# Substitutions in a minibinder against ribosomal-protein-alanine N-acetyltransferase

The surface this binder covers spans two neighboring parts of ribosomal-protein-alanine N-acetyltransferase from Gammaproteobacteria. One is the end of a helix and the loop after it, presenting a lysine, a leucine, a histidine and a glutamate. The other is a strand running into a loop, presenting a methionine and a tyrosine. The binder, 65 residues long, lies across both with its first and third helices.

Target sequence: MAAASLYELELLDAAALDEVCHLAARSDPHAWRQESWRSSLMHDWVLGARLDGVLLAVLVLRMGYLETELLYLLVAPEKRRQGLAAMLLDQAVIKSRELHSERMLLEVRASNESAIALYQSRGFVEDGRRRGYYPVLDADDSFEDALLMSLQLDHQQG

Starting binder: NHEIAKALKKEIIEKFRGATKAEREKVTAEMRRKFRENGFSEELLNYSLVGAELYLRHKGLWRET

Predicted complex (target, then binder):
């Protein structure tokens, strides 16, 4: 609650390319390459969180036909467990409802227990699993599953 | 409003399917009027148009010209 009042949330565009690449490189061993960041900054809804001008978290939401897809949610290591990821996710849910989407979709490594718990806390449920989808770092021929999760947004819920 | 928005998004898809660029420009003008009439923002229209393009490209139903 108090942490949210300290952050400035803003939509990012191509001008933020170097910043997002830097944040990702220091925060995620599976970070996207620059080309992927450039594409998303040009074509997707990219929400950043800054503290004192420093970019510390990023969420990427792709707008589809009747669904949105959470492509990336990244928080600087020193700012984890302070509600920042949840704050960005809540904004993405609000945005998805504003766009009249029927649901939000995401894919997450089955081993990422903290992310899965966050998504479940916001009503996401597991829809499926892709076996051996993600390579495991430092382990030749080792792979782990991806969980497919979704959040229903339409008004048919009783 | 939610059902109207979904219906308009579907209409964009159906009218863009295989449409020439000139045809899509006419559909866009029509959709802008319909979105405005229903109180929908320009932002919602723009995201709906991008979403339709991405959808049709993935289906192989997008005509560049």
């Amino acid at each position: 609650m108090a942490a949210a009042s300290l952050y400035e949330l803003e939509l990012l565009d191509a001008a933020a390319l170097d910043e997002v690449c830097h944040l990702a490189a220091r925060s995620d061993p599976h970070a996207w390459r620059q080309e992927s960041w450039r594409s998303s900054l040009m074509h997707d809804w990219v929400l950043g969180a800054r503290l004192d001008g420093v970019l510390l978290a990023v969420l990427v939401l792709r707008m589809g036909y009747l669904e949105t897809e959470l492509l990336y949610l990244l928080v600087a290591p020193e700012k984890r467990r302070q509600g920042l990821a949840a704050m960005l996710l809540d904004q993405a849910v609000i945005k998805s409802r504003e766009l009249h989407s029927e649901r939000m979709l995401l894919e997450v490594r089955a081993s990422n227990e903290s992310a899965i718990a966050l998504y479940q806390s916001r009503g996401f449920v597991e829809d499926g699993r892709r076996r051996g989808y993600y390579p495991v770092l430092d382990a030749d021929d080792s792979f782990e599953d991806a969980l497919l999760m979704s959040l229903q947004l339409d008004h048919q819920q009783g | 409003n939610h059902e109207i928005a979904k219906a308009l998004k579907k209409e964009i898809i159906e009218k863009f399917r295989g449409a020439t660029k000139a045809e899509r420009e006419k559909v866009t003008a029509e959709m802008r009027r319909k979105f405005r009439e229903n109180g929908f923002s320009e932002e919602l229209l723009n995201y709906s148009l991008v979403g339709a393009e991405l959808y049709l490209r993935h289906k192989g139903l997008w005509r560049e010209t």

Nothing here has been measured: the structures and all effects on binding are a model's predictions. Each variant is made from, and compared with, the best design so far, called the reference.

## Around the target's helix end and H100 loop

L44->Y, in binder helix 3, makes predicted affinity fall sharply. The leucine rests against target L99 and H100, and with tyrosine the model cannot place the binder reliably. The likely reading is that this spot suits a compact aliphatic side chain and has no room for a long ring with a polar tip.

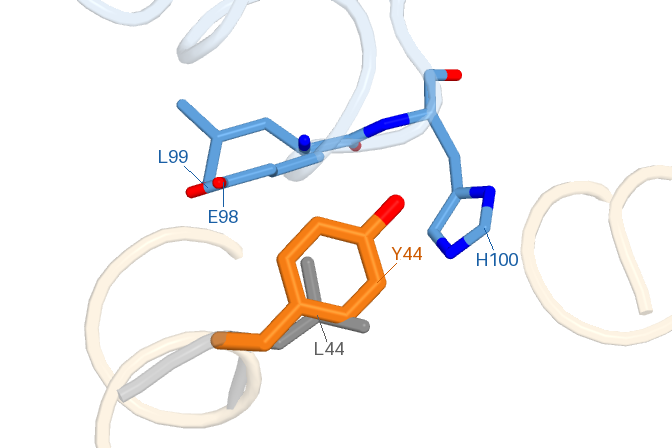
L44->Y laid onto the reference pose, with the old side chain in gray, the new one in orange, and target E98, L99 and H100 in blue. These views use one predicted model apiece and draw its polar contacts as dashes; only those that persist from model to model count as bonds in the text.

With A5->Y, in helix 1, predicted affinity is also much lower. The alanine's methyl group touches target H100, whereas the tyrosine variant has no dependable binding mode. An alanine contact implies a narrow gap between helix and target, and tyrosine probably overfills it.

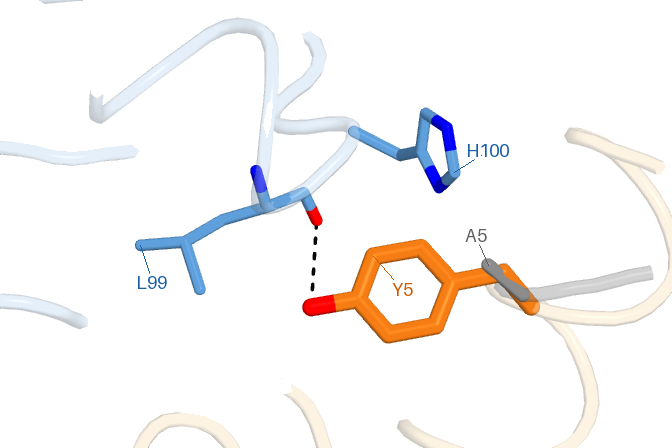
A5->Y beside target L99 and H100.

E43->H, in helix 3, is computed to be strongly unfavorable. The glutamate forms a salt bridge with target K95, and after the substitution the binder's position is uncertain. Histidine is mostly uncharged at neutral pH, so it is presumably a poor partner for the lysine's positive charge.

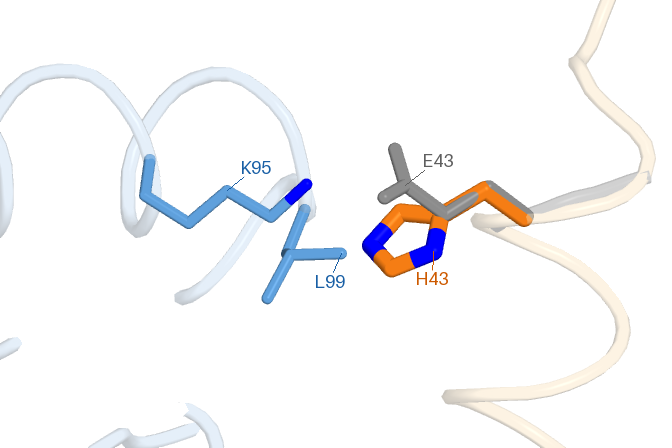
E43->H laid onto the reference pose, near target K95 and L99.

Predicted affinity falls with H2->N, at the start of helix 1. Binder H2 hydrogen-bonds to target H100 and lies against both H100 and H155, but the asparagine variant gives no trustworthy complex to inspect. Asparagine can form hydrogen bonds too, which suggests that the ring's shape, reach or packing surface matters here.

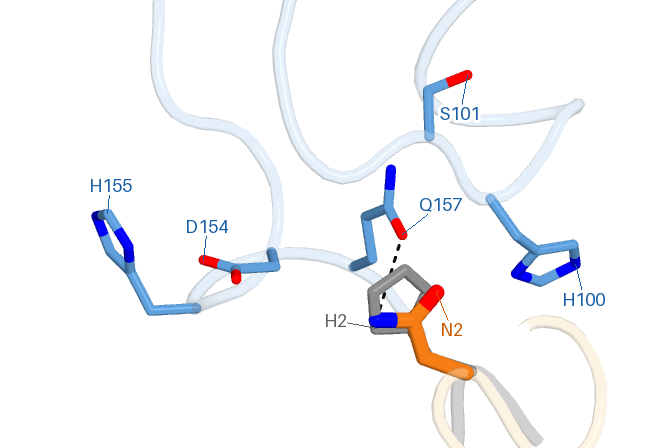
H2->N with target H100, H155 and their neighbors.

A5->V raises predicted affinity by a wide margin. Valine touches the same target residue as alanine, H100, so the gain involves no new partner. Its extra methyl groups plausibly fill the gap against the histidine ring more snugly, without the bulk of tyrosine. This variant becomes the reference, and V5 is carried forward.

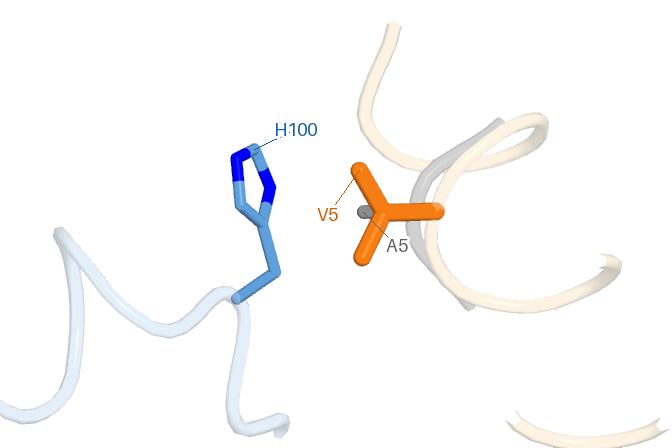
A5->V next to target H100.

## The target's Y65 loop and interface histidines

Y55->V, farther along helix 3, is computed to be unfavorable. Both tyrosine and valine contact target Y65, so the partner is unchanged. Valine probably offers that aromatic ring less surface, and its beta-branched shape may also sit less comfortably in this stretch of helix.

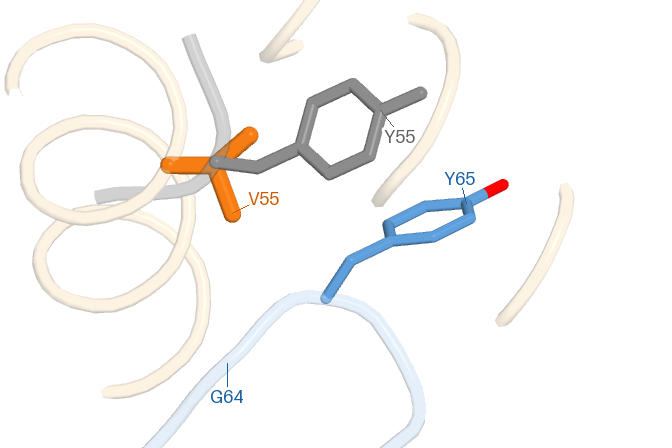
Y55->V beside target G64 and Y65.

For H2->Q, predicted affinity is far lower. In place of the histidine's hydrogen bond to target H100 and its packing against H100 and H155, there is no well-defined binding arrangement. Glutamine is longer than asparagine yet fares worse, so reach alone seems not to be the issue. Apparently neither amide can stand in for an imidazole ring among the target's histidines.

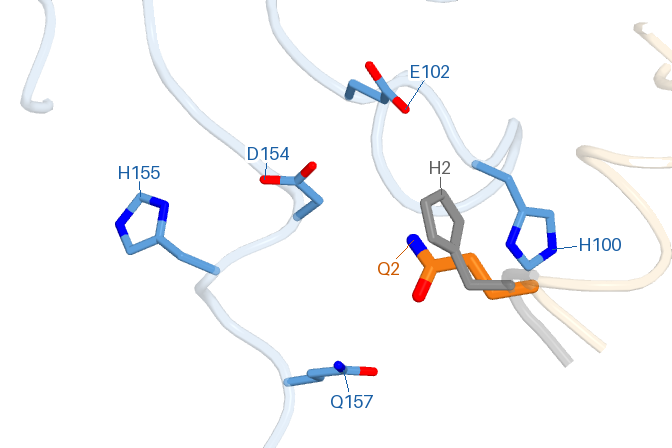
H2->Q with target H100, E102, H155 and nearby residues.

The helix 3 pair V50->Y + Y55->I lowers predicted affinity. Binder V50 only grazes target H43 and M63, while Y50 settles against H43. At position 55, isoleucine retains the contact with target Y65. The earlier valine result casts suspicion on losing the ring at 55, but this variant alone cannot separate the two substitutions.

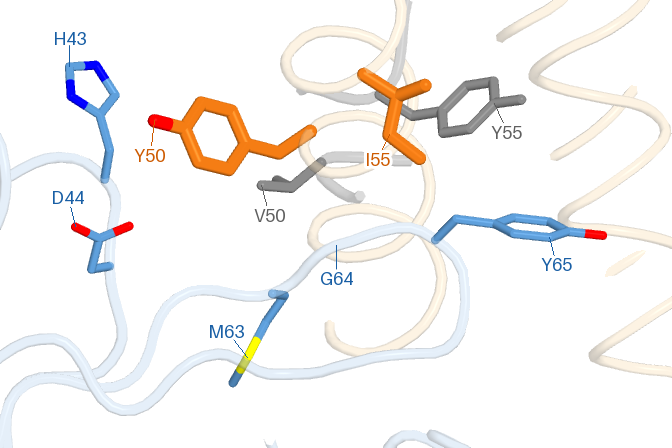
V50->Y + Y55->I with target H43, D44, M63, G64 and Y65.

With V50->Y by itself, predicted affinity rises. The larger side chain again turns a marginal approach to target H43 and M63 into real packing against H43, likely because it spans a distance valine cannot. The comparison also assigns the preceding loss to Y55->I, at least when Y50 is present. Neither branched aliphatic residue matches tyrosine against target Y65. Y50 joins V5 in the reference.

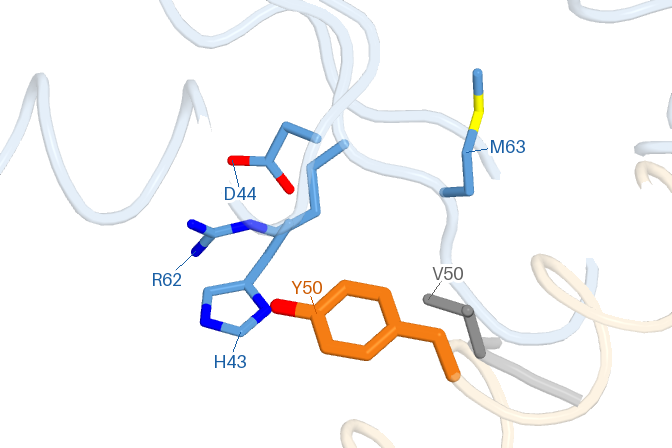
V50->Y near target H43, D44, R62 and M63.

I13->D, in helix 1, is computed to be highly unfavorable. The isoleucine lies against target Y65, and with aspartate the model finds no convincing placement for the binder. A carboxylate is costly to strip of water beside an aromatic ring, and aspartate is also a weak helix former. Either could contribute.

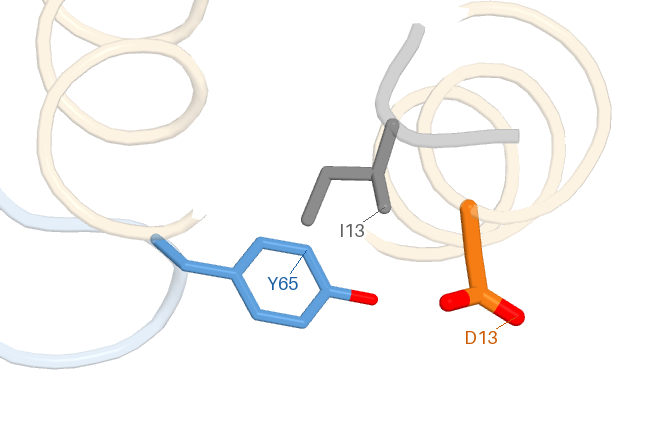
I13->D laid onto the reference pose, beside target Y65.

Predicted affinity drops steeply with K9->R, one helical turn away. In the current reference, binder K9 runs along target Y65 and hydrogen-bonds to the backbone of Y65 and L99, linking the two parts of the site. Arginine keeps the Y65 packing and the L99 bond but lacks the bond to Y65, while binder H2 gains one to the backbone of target H100. These modest changes do not readily explain so large a loss. The broad guanidinium group may simply fit poorly where lysine's small amino group sits.

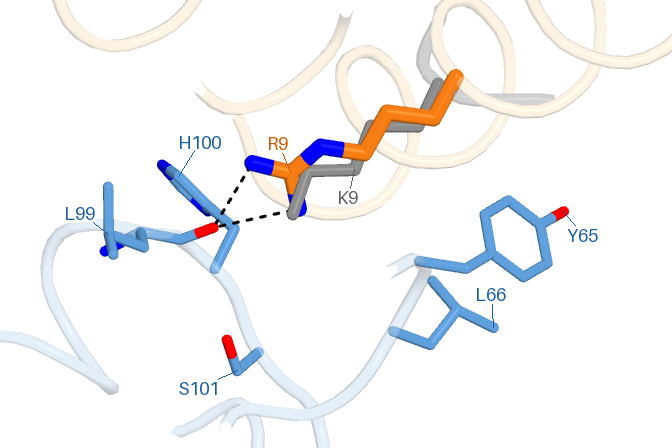
K9->R among target Y65, L66, L99, H100 and S101.

## The binder's periphery and the contact face of helix 1

N46->R + H58->E, both in helix 3, is computed to be favorable. Neither position makes a consistent contact with the target before or after, so the contacts do not explain the gain. Better helix propensity or longer-range electrostatics are possibilities, and neither substitution can be credited individually. Both enter the reference, alongside V5 and Y50.

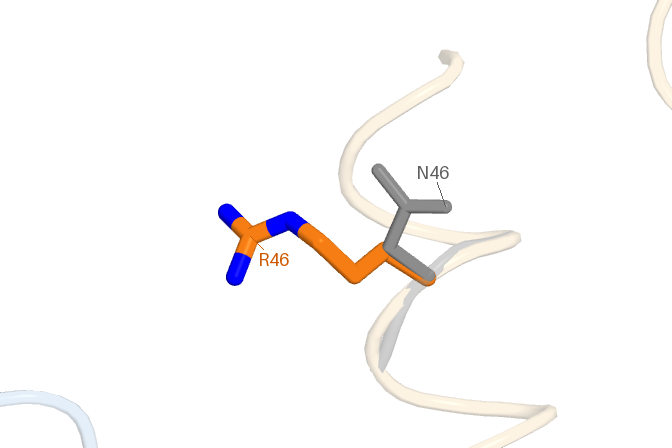
N46->R, with no target residue close enough to be drawn.

K9->Y gives a much lower predicted affinity. The tyrosine spreads over target M63, Y65 and L66, but the lysine's hydrogen bonds to the backbone of Y65 and L99 are gone, as is its charge. Broader packing evidently does not compensate. Together with the arginine result, this suggests a need for lysine's particular combination of a slender chain and a compact, charged tip.

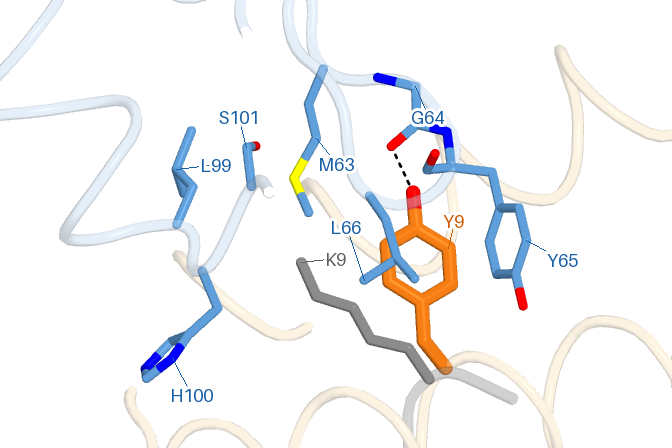
K9->Y with target M63 through L66 and L99 through S101.

With K6->N, in helix 1, predicted affinity is lower. The lysine leans on target E102 and forms a salt bridge with it, whereas the short, neutral asparagine only brushes H100 and E102. Binder K9 also loses its hydrogen bond to the backbone of target Y65. The missing charge pair is the most direct candidate for the loss.

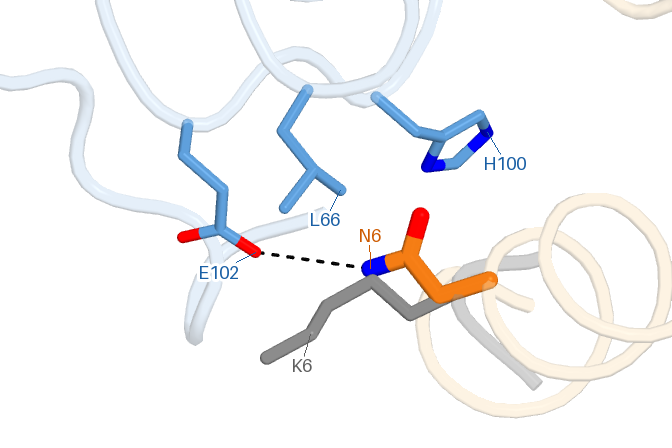
K6->N near target L66, H100 and E102.

T65->D, at the binder's C terminus, leaves predicted affinity essentially unchanged. Neither threonine nor aspartate has a lasting contact with the target from this loop position, so the added charge seems to have little to act on. The reference keeps T65.

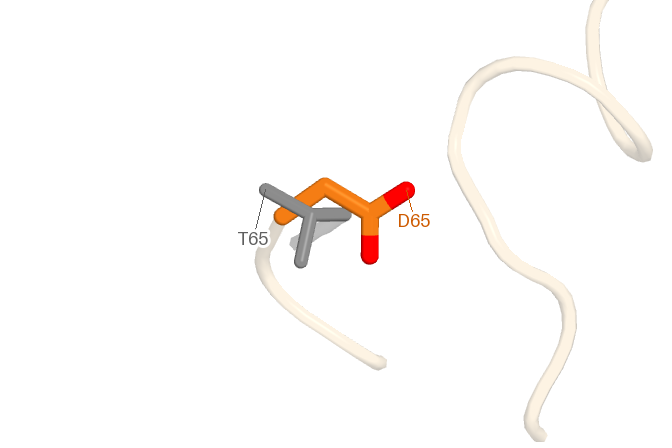
Binder T65->D, with no target residue near enough to show.

I13->V is computed to be roughly neutral. Valine preserves the isoleucine's contact with target Y65, so this position appears to tolerate a slightly smaller hydrophobic side chain, in contrast to aspartate. Binder K9 again loses its hydrogen bond to the backbone of target Y65, this time at no clear cost. That argues against this bond alone accounting for the K9->R or K6->N results. The reference keeps I13.

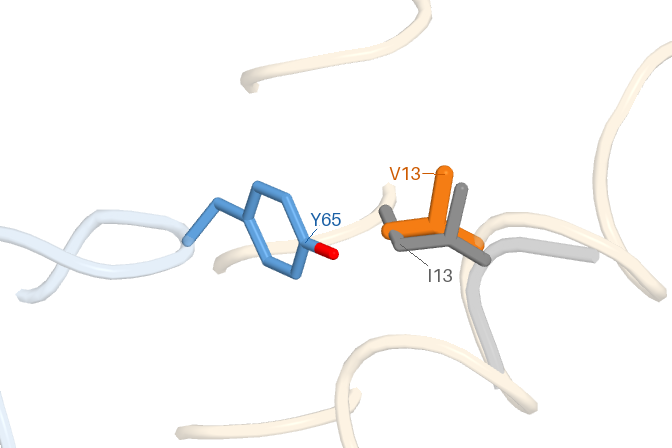
I13->V beside target Y65.

## The interface as a whole

The best design overall carries A5->V + N46->R + V50->Y + H58->E. Its predicted affinity is far higher than that of the starting binder, and its interface is modelled with confidence.

Final sequence: NHEIVKALKKEIIEKFRGATKAEREKVTAEMRRKFRENGFSEELLRYSLYGAELYLREKGLWRET

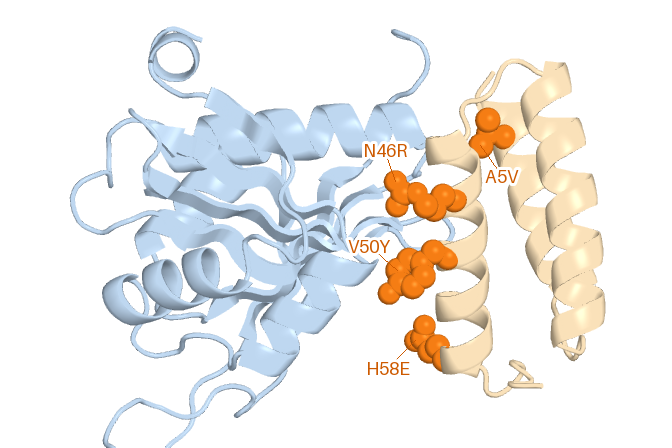
The whole final complex, with the target in pale blue, the binder in pale orange, and the side chains that differ from the start as orange spheres.

Around target L99 and H100, the predictions favor closely fitted side chains: histidine at binder position 2, valine at 5 and leucine at 44. Tyrosine at 5 or 44 and an amide at 2 are the choices to avoid. Flanking that patch, they favor complementary charges, with binder E43 facing target K95 and binder K6 facing target E102.

Around target Y65, the preferred binder residues are lysine at 9, isoleucine or valine at 13, and tyrosine at 55. The lysine also reaches the backbone of target L99, and neither arginine nor tyrosine replaces it. Aspartate at 13 and valine or isoleucine at 55 likewise lower predicted affinity.

Along helix 3, the predictions favor tyrosine at binder position 50, where it can reach target H43, and the R46 and E58 pair outside the direct contacts. Binder Y47 rests against target M63 and L99, and binder L54 against target R62, though no variant tests either position. Overall, the model favors added bulk only where there appears to be a gap to fill, with the salt bridges, binder H2 and binder K9 left in place.